Researcher: A phenylalanine near the end of a helix marks this site on small ribosomal subunit protein eS24 from Nitrososphaerota. The binder is an 84-residue minibinder.

The target: MGIKMLEKLSESRNDVIGRSELILVADVDGGTPSRGETIKAVSELLKIDTNRLALVRIKPSFGSSKTLINVRVYDTPEALLIFEPRYRLIRQGLLEPKKEKGRAAS

The starting design: SPKDNIKELIETLEEIKERFPPKAKKKIDEVIKEVKEYLKMLEEMESSPGGGSGSEPPTLPETVIAIVRAIRAKLYKALYKALA

Folding the sequences together gives this model.
């Protein structure tokens, strides 16, 4: 269990939007890493706070220890919050869920 | 390319606008319309290239891109407030 190696394979930038789209490769031990493990490793590799990172996809390769990781890097945390869907922000711990059924107008 | 980057901004704004309240959606639509006019300006420059030399003012394409970025930055601030 764990990411043994993590490298950037490619980067595509749109400076009008203010974001970069990265593809990374990880060499992993013990199966596909969790999204939490992955975003922490990416944050450490890039020296970028998780409030500017969106983990778009983790794609393992069958029969291989290699996993491809798609990440978006925003220039500001505000841009991340604007463009990324709420479910992804909640899953990354950047936004709190608003599901309070017992408090609705009672 | 700068044109492709602007096209992508428009497309992405059209995708996300449904997540915002009606006032913010209207603001996004206004910005999309304005940015499309600047994109049209850039596309028309390709059919009538201008030659500039002798001084170093920003070219018209660079000026359009700077304007679009400024519009985008103002929009992001407004949208961020709508999320808070």
């Amino acid at each position: 269990m764990g990411i043994k190696m993590l490298e950037k394979l490619s980067e595509s930038r749109n400076d009008v939007i203010g974001r970069s789209e990265l593809i990374l490769v990880a060499d992993v031990d013990g199966g596909t890493p969790s999204r939490g493990e992955t975003i922490k490793a990416v944050s450490e590799l890039l020296k970028i706070d998780t409030n500017r990172l969106a983990l778009v996809r983790i794609k393992p390769s069958f029969g291989s220890s290699k996993t491809l990781i798609n990440v978006r890097v925003y220039d500001t945390p505000e841009a991340l919050l604007i463009f990324e869907p709420r479910y992804r922000l909640i899953r990354q711990g950047l936004l709190e869920p608003k599901k309070e059924k017992g408090r609705a107008a009672s | 390319s700068p044109k492709d980057n602007i096209k992508e901004l428009i497309e992405t704004l059209e995708e996300i606008k449904e997540r915002f309240p009606p006032k913010a959606k209207k603001k996004i639509d206004e910005v999309i319309k304005e940015v499309k006019e600047y994109l049209k300006m850039l596309e028309e420059m390709e059919s009538s290239p201008g030659g500039g030399s002798g001084s170093e003012p920003p070219t018209l394409p660079e000026t359009v891109i700077a304007i679009v970025r400024a519009i985008r930055a103002k929009l992001y601030k407004a949208l961020y407030k709508a999320l808070a």

How do they meet?

Modeller: Every structure and outcome here is computed, and none is measured. That phenylalanine is the target's F83, which forms a hydrophobic patch with I82. Nearby, a target loop presents D15, V16 and I17. The binder lays helices 1 and 3 across both areas. Each round modifies the best design so far, the baseline.

Researcher: True or false: with I6M+R72D, predicted binding falls below the baseline.

Modeller: True, far below. On helix 1, the binder's I6 touches target V16, and on helix 3, R72 hydrogen-bonds to that valine's backbone. The variant has no reliable placement. Aspartate cannot donate that bond and may repel target D15, but either substitution could be responsible.

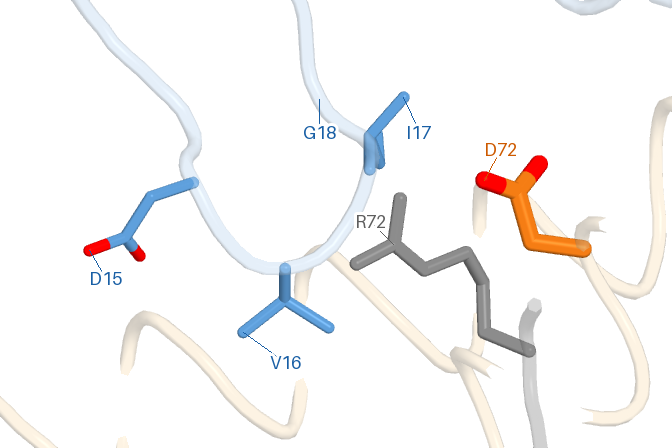
R72D, overlaid on the earlier pose, with the old side chain gray, the new one orange and target D15, V16, I17 and G18 blue. Here and below, any dashes link polar atoms that lie close in one sampled model; the text goes by what most predictions agree on, which may be fewer bonds.

Researcher: Is R69S predicted to bind worse than the baseline?

Modeller: Yes, much worse. The binder's R69, on helix 3, lies against target D15 and V16 and forms a salt bridge with D15. Serine, short and neutral, keeps no lasting contact. Binder V68 now reaches V16, but L13 and I16 lose their respective contacts with target F83 and I82.

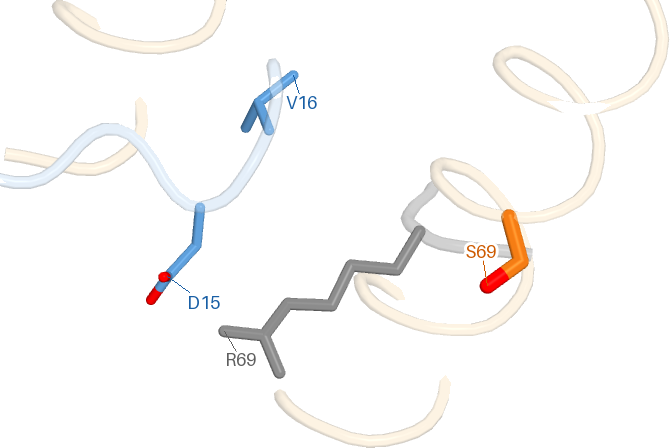
R69S beside target D15 and V16.

Researcher: Should E8N be considered a downgrade?

Modeller: Yes, a large predicted downgrade. From helix 1, E8 hydrogen-bonds to the target's N14, rests on its I17 and forms a salt bridge with its R19. With asparagine, the binder's position becomes uncertain. Glutamate's reach and charge probably outweigh any repulsion from nearby target E21.

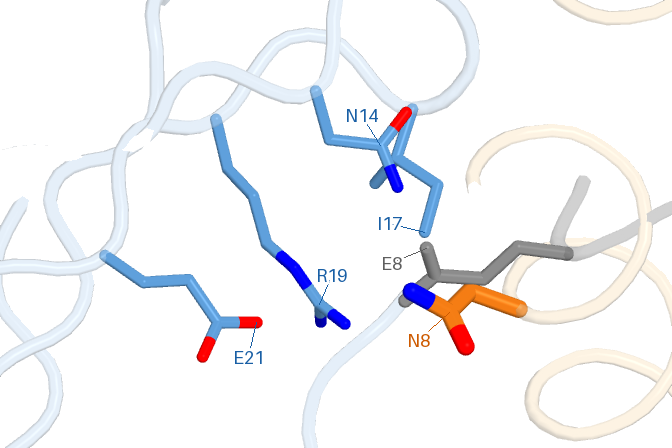
E8N among target N14, I17, R19 and E21.

Researcher: Is binding preserved with L9F?

Modeller: Preserved and improved, in the prediction, so this becomes the baseline. Both side chains sit on helix 1 against target V16 and I17. Since the partners are unchanged, I infer that the larger ring fills the space over them better.

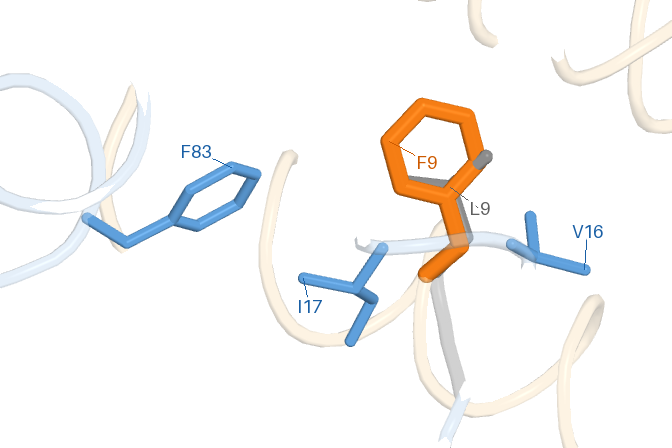
L9F near target V16, I17 and F83.

Researcher: True or false: with I16F, the binder no longer binds as well as this baseline.

Modeller: True, it is predicted to bind far less well. This helix 1 position still meets target I82 and F83, and the binder's R19 gains a hydrogen bond to the I82 backbone. However, binder L13 and F20 come off that patch, and N5 loses a bond to target D15. The bulky ring may displace its neighbours.

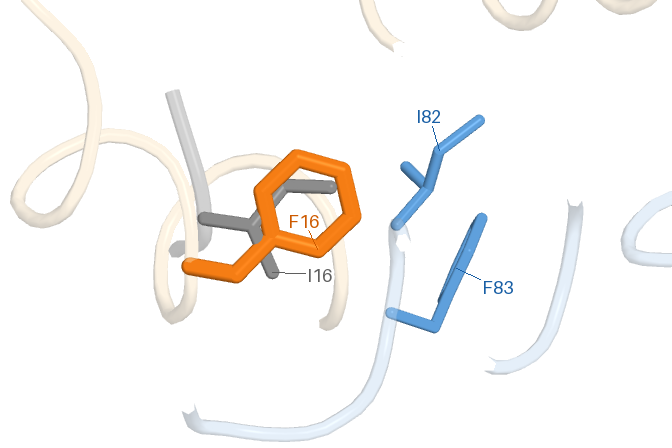
I16F beside target I82 and F83.

Researcher: Is F20I+R69W worse at binding?

Modeller: Yes, it is modelled as worse. The binder's F20, in the loop after helix 1, touches target I82, while isoleucine finds no stable partner. R69 only grazes the target in this baseline, and tryptophan adds a hydrogen bond to the target's D15 backbone. Meanwhile, binder I16, R72 and Y76 all give up contacts. The effects of the two substitutions cannot be separated.

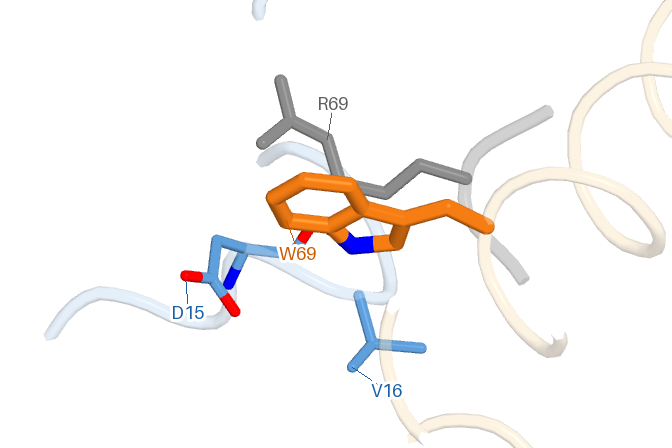
R69W beside target D15 and V16.

Researcher: Would N5D count as a downgrade?

Modeller: No, the prediction is essentially a lateral move, and the baseline stays. Early in helix 1, either residue contacts target N14 and V16 and hydrogen-bonds to N14 through its own backbone. Aspartate also bonds to the backbone of target D15, and the two negative charges sit close together at no apparent net cost.

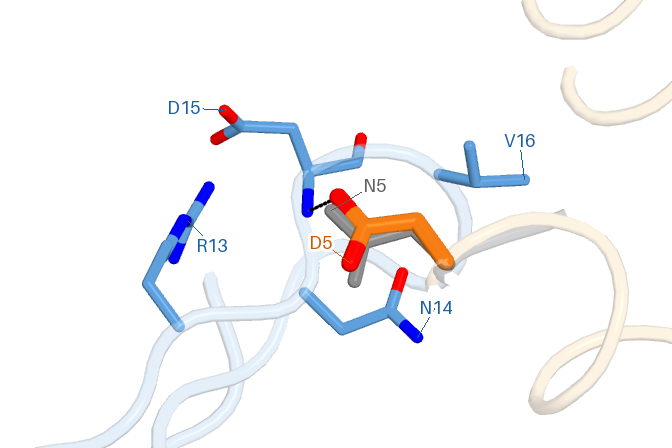
N5D alongside target R13, N14, D15 and V16.

Researcher: Does binding hold up with F9V?

Modeller: No, predicted binding drops sharply. The binder's F9 covers target V16 and I17, whereas the valine variant has no dependable docking position. A short, branched side chain probably cannot span the gap, and it also suits a helix less well.

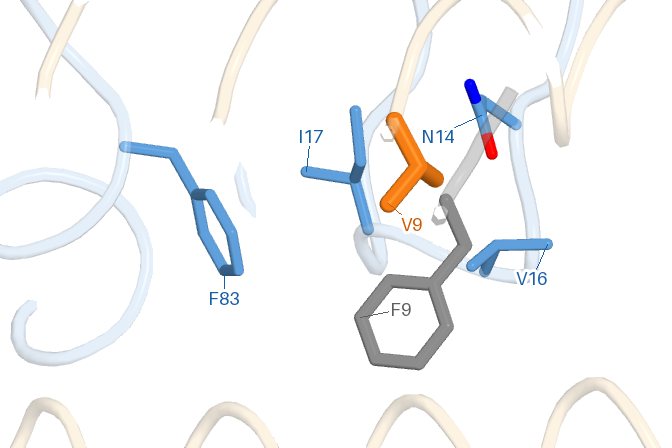
F9V near target N14, V16, I17 and F83.

Researcher: True or false: R72Q weakens binding.

Modeller: False, it is expected to bind about as well, though the baseline keeps arginine. Here the binder's R72 hydrogen-bonds to the backbone of target D15, V16 and I17. Glutamine retains only the V16 bond, while binder Y76 gains contact with target I17. The extra bonds seem dispensable, and a neutral donor can serve.

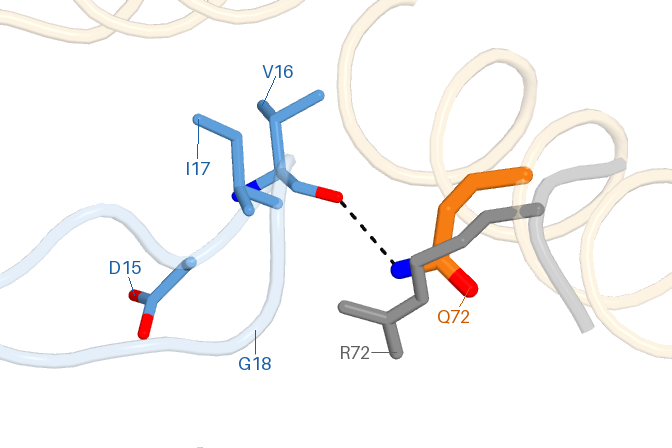
R72Q alongside target D15, V16, I17 and G18.

Researcher: Does I6A+L83I bind worse than the baseline?

Modeller: Yes, it is computed to be worse. Alanine at binder position 6 hardly reaches target V16. On helix 3, I83 keeps leucine's partners, target L81 and I82. Binder R69 also ends up near the like-charged target R13. Reduced cover of V16 is a plausible cause, but neither substitution is tested alone.

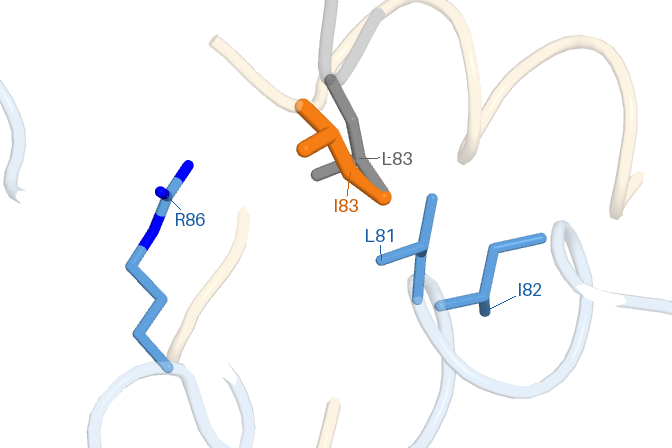
L83I near target L81, I82 and R86.

Researcher: Should we regard L83P as a step down?

Modeller: Yes, a steep one in the prediction. Proline abandons target L81 and I82 and, lacking a backbone NH, may distort the end of helix 3. That helix picks up other contacts, but the binder's R19 loses its hydrogen bonds to the backbone of target F83 and E84, suggesting a wider shift.

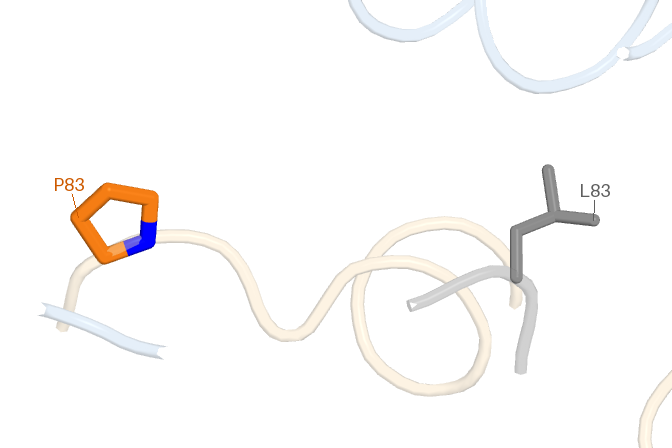
L83P, with the old binder overlaid on the new pose and no target residue near enough to draw.

Researcher: Is binding preserved with N5D+R69N?

Modeller: Preserved and improved, as modelled, and both substitutions join L9F in the baseline. Binder D5 keeps its hold on target N14, D15 and V16, while N69, like the arginine it replaces, only brushes D15 and V16. Binder R72 loses its bond to target I17. These contacts do not explain the gain. N5D alone is neutral, which points to R69N or to the combination.

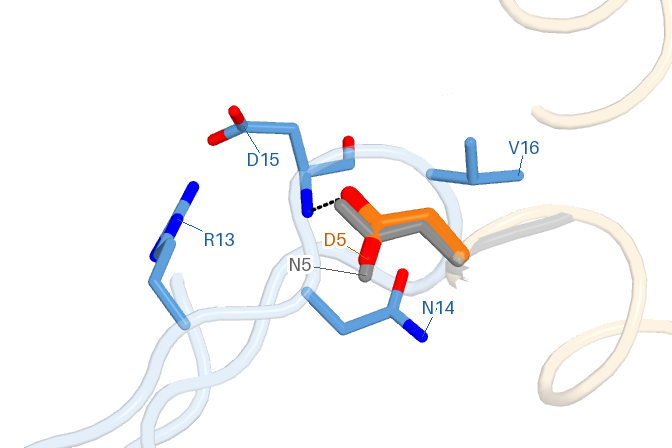
N5D alongside target R13, N14, D15 and V16.

Researcher: True or false: F20D+R72K binds less well than this baseline.

Modeller: True, far less well by prediction. Binder D20 loses the ring's contact with target I82, a hydrophobic residue ill suited to a charged partner. K72 bonds to the backbone of target V16 and I17, but binder Y76 loses its own I17 bond, and L13 and Y80 also shed contacts. Either substitution may contribute.

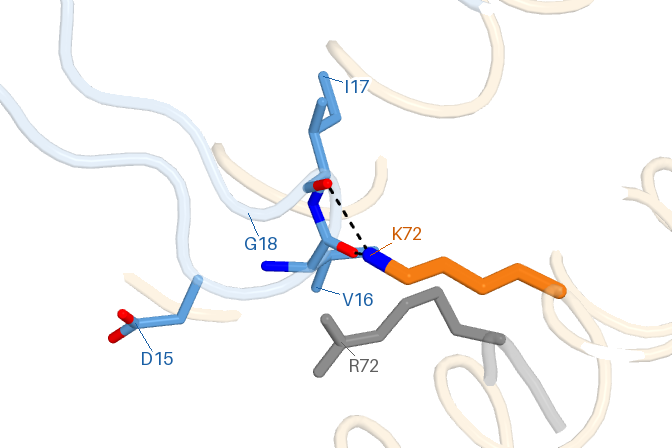
R72K alongside target D15, V16, I17 and G18.

Researcher: Is Y76I a worse binder?

Modeller: Yes, it is predicted to be much worse. From helix 3, Y76 bridges both parts of the site, hydrogen-bonding to the target's I17 backbone while lying against its A79, I82 and F83. Isoleucine keeps only I82 and F83. Tyrosine's long ring and hydroxyl tip probably both help here.

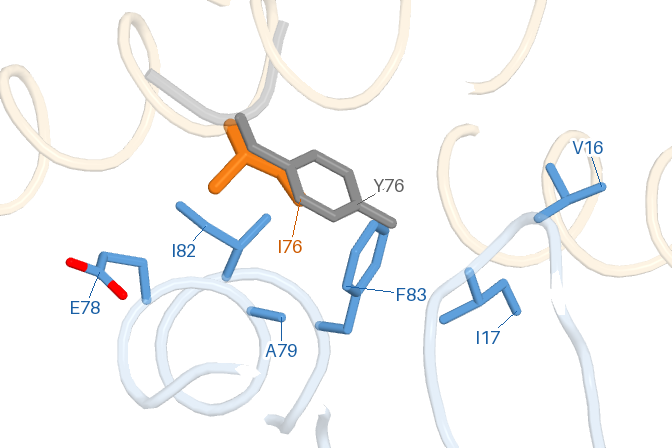
Y76I among target V16, I17, E78, A79, I82 and F83.

Researcher: Would you call F9Y a downgrade?

Modeller: Yes, a large computed downgrade. Binder Y9 still touches target V16 and I17 and adds F83, while binder R72 gains a bond to target D15, so the contacts leave the result unexplained. One possibility is that the hydroxyl is buried without a hydrogen-bonding partner.

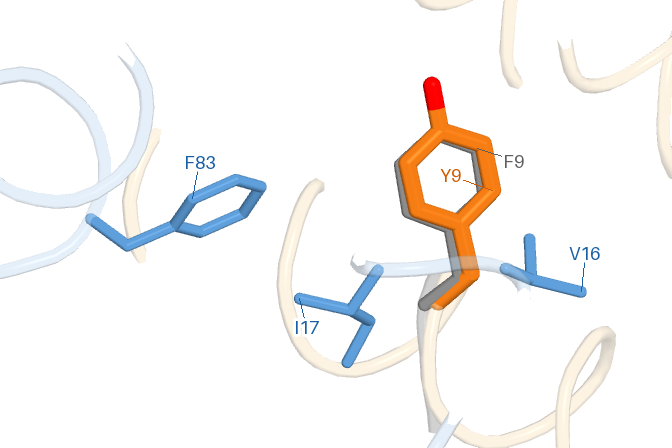
F9Y near target V16, I17 and F83.

Researcher: Is binding maintained with F9N?

Modeller: No, it is predicted to fall greatly. Once the binder's ring over target V16 and I17 is gone, no convincing complex emerges. Small, polar asparagine is presumably a poor match for those hydrocarbon side chains.

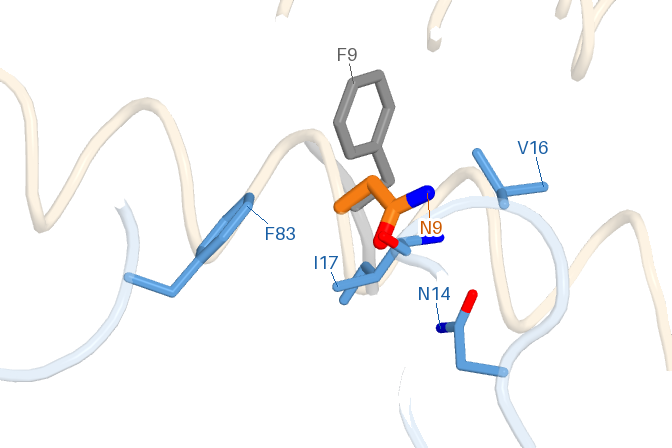
F9N, overlaid on the earlier pose, near target N14, V16, I17 and F83.

Researcher: True or false: with R19H+R72I, binding falls short of the baseline.

Modeller: True, predicted binding falls far short. The binder's R19, at the end of helix 1, bonds to the backbone of target F83 and E84 and leans on P85, whereas the shorter histidine holds no contact. Binder I72 has no side-chain donor for the target's V16 backbone, and F20 slips off target I82. Both substitutions remove backbone bonds, so neither can be singled out.

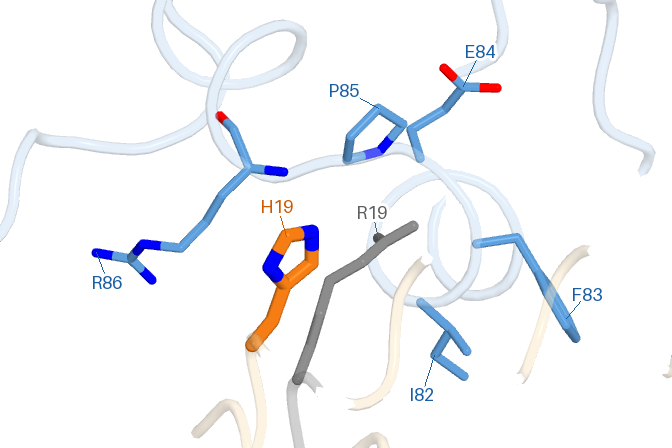
R19H near target I82, F83, E84, P85 and R86.

Researcher: Which design comes out best?

Modeller: The one carrying N5D+L9F+R69N, which has a confidently modelled interface and is predicted to bind better than the start.

Its sequence: SPKDDIKEFIETLEEIKERFPPKAKKKIDEVIKEVKEYLKMLEEMESSPGGGSGSEPPTLPETVIAIVNAIRAKLYKALYKALA

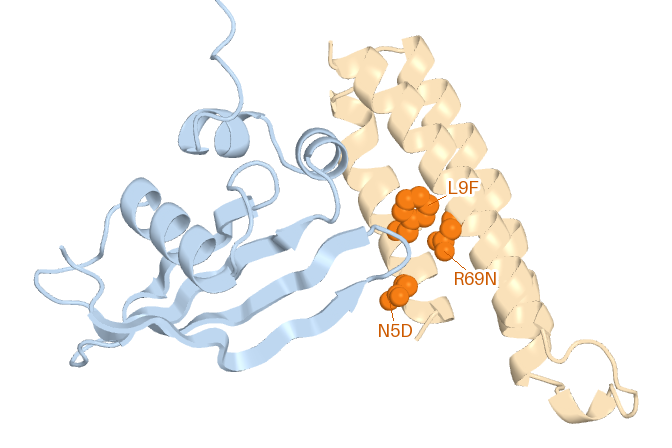
The final complex, with the target pale blue, the binder pale orange and the side chains changed by N5D+L9F+R69N as orange spheres.

Researcher: What does this target want from a binder?

Modeller: The predictions favor closely fitted hydrophobic side chains with polar anchors around them. Over target V16 and I17, binder position 9 does best with phenylalanine, ahead of leucine, while valine, asparagine and tyrosine are very costly. Around target I82 and F83, they favor the binder's I16 over a bulkier ring, and Y76 to link this patch to the loop. Binder F20 and L83 look worth keeping, though F20 is only ever changed alongside another residue.

Among the binder's polar positions, the predictions favor E8 facing the target's R19, and probably long hydrogen-bond donors at 19 and 72 to reach the target backbone, with arginine or glutamine serving at 72. Position 5 accepts asparagine or aspartate. Position 69 seems to depend on context: serine is costly when it removes a salt bridge, yet asparagine does well alongside D5 and F9. The predictions argue against proline at 83, and against adding a contact at the expense of the neighbouring ones.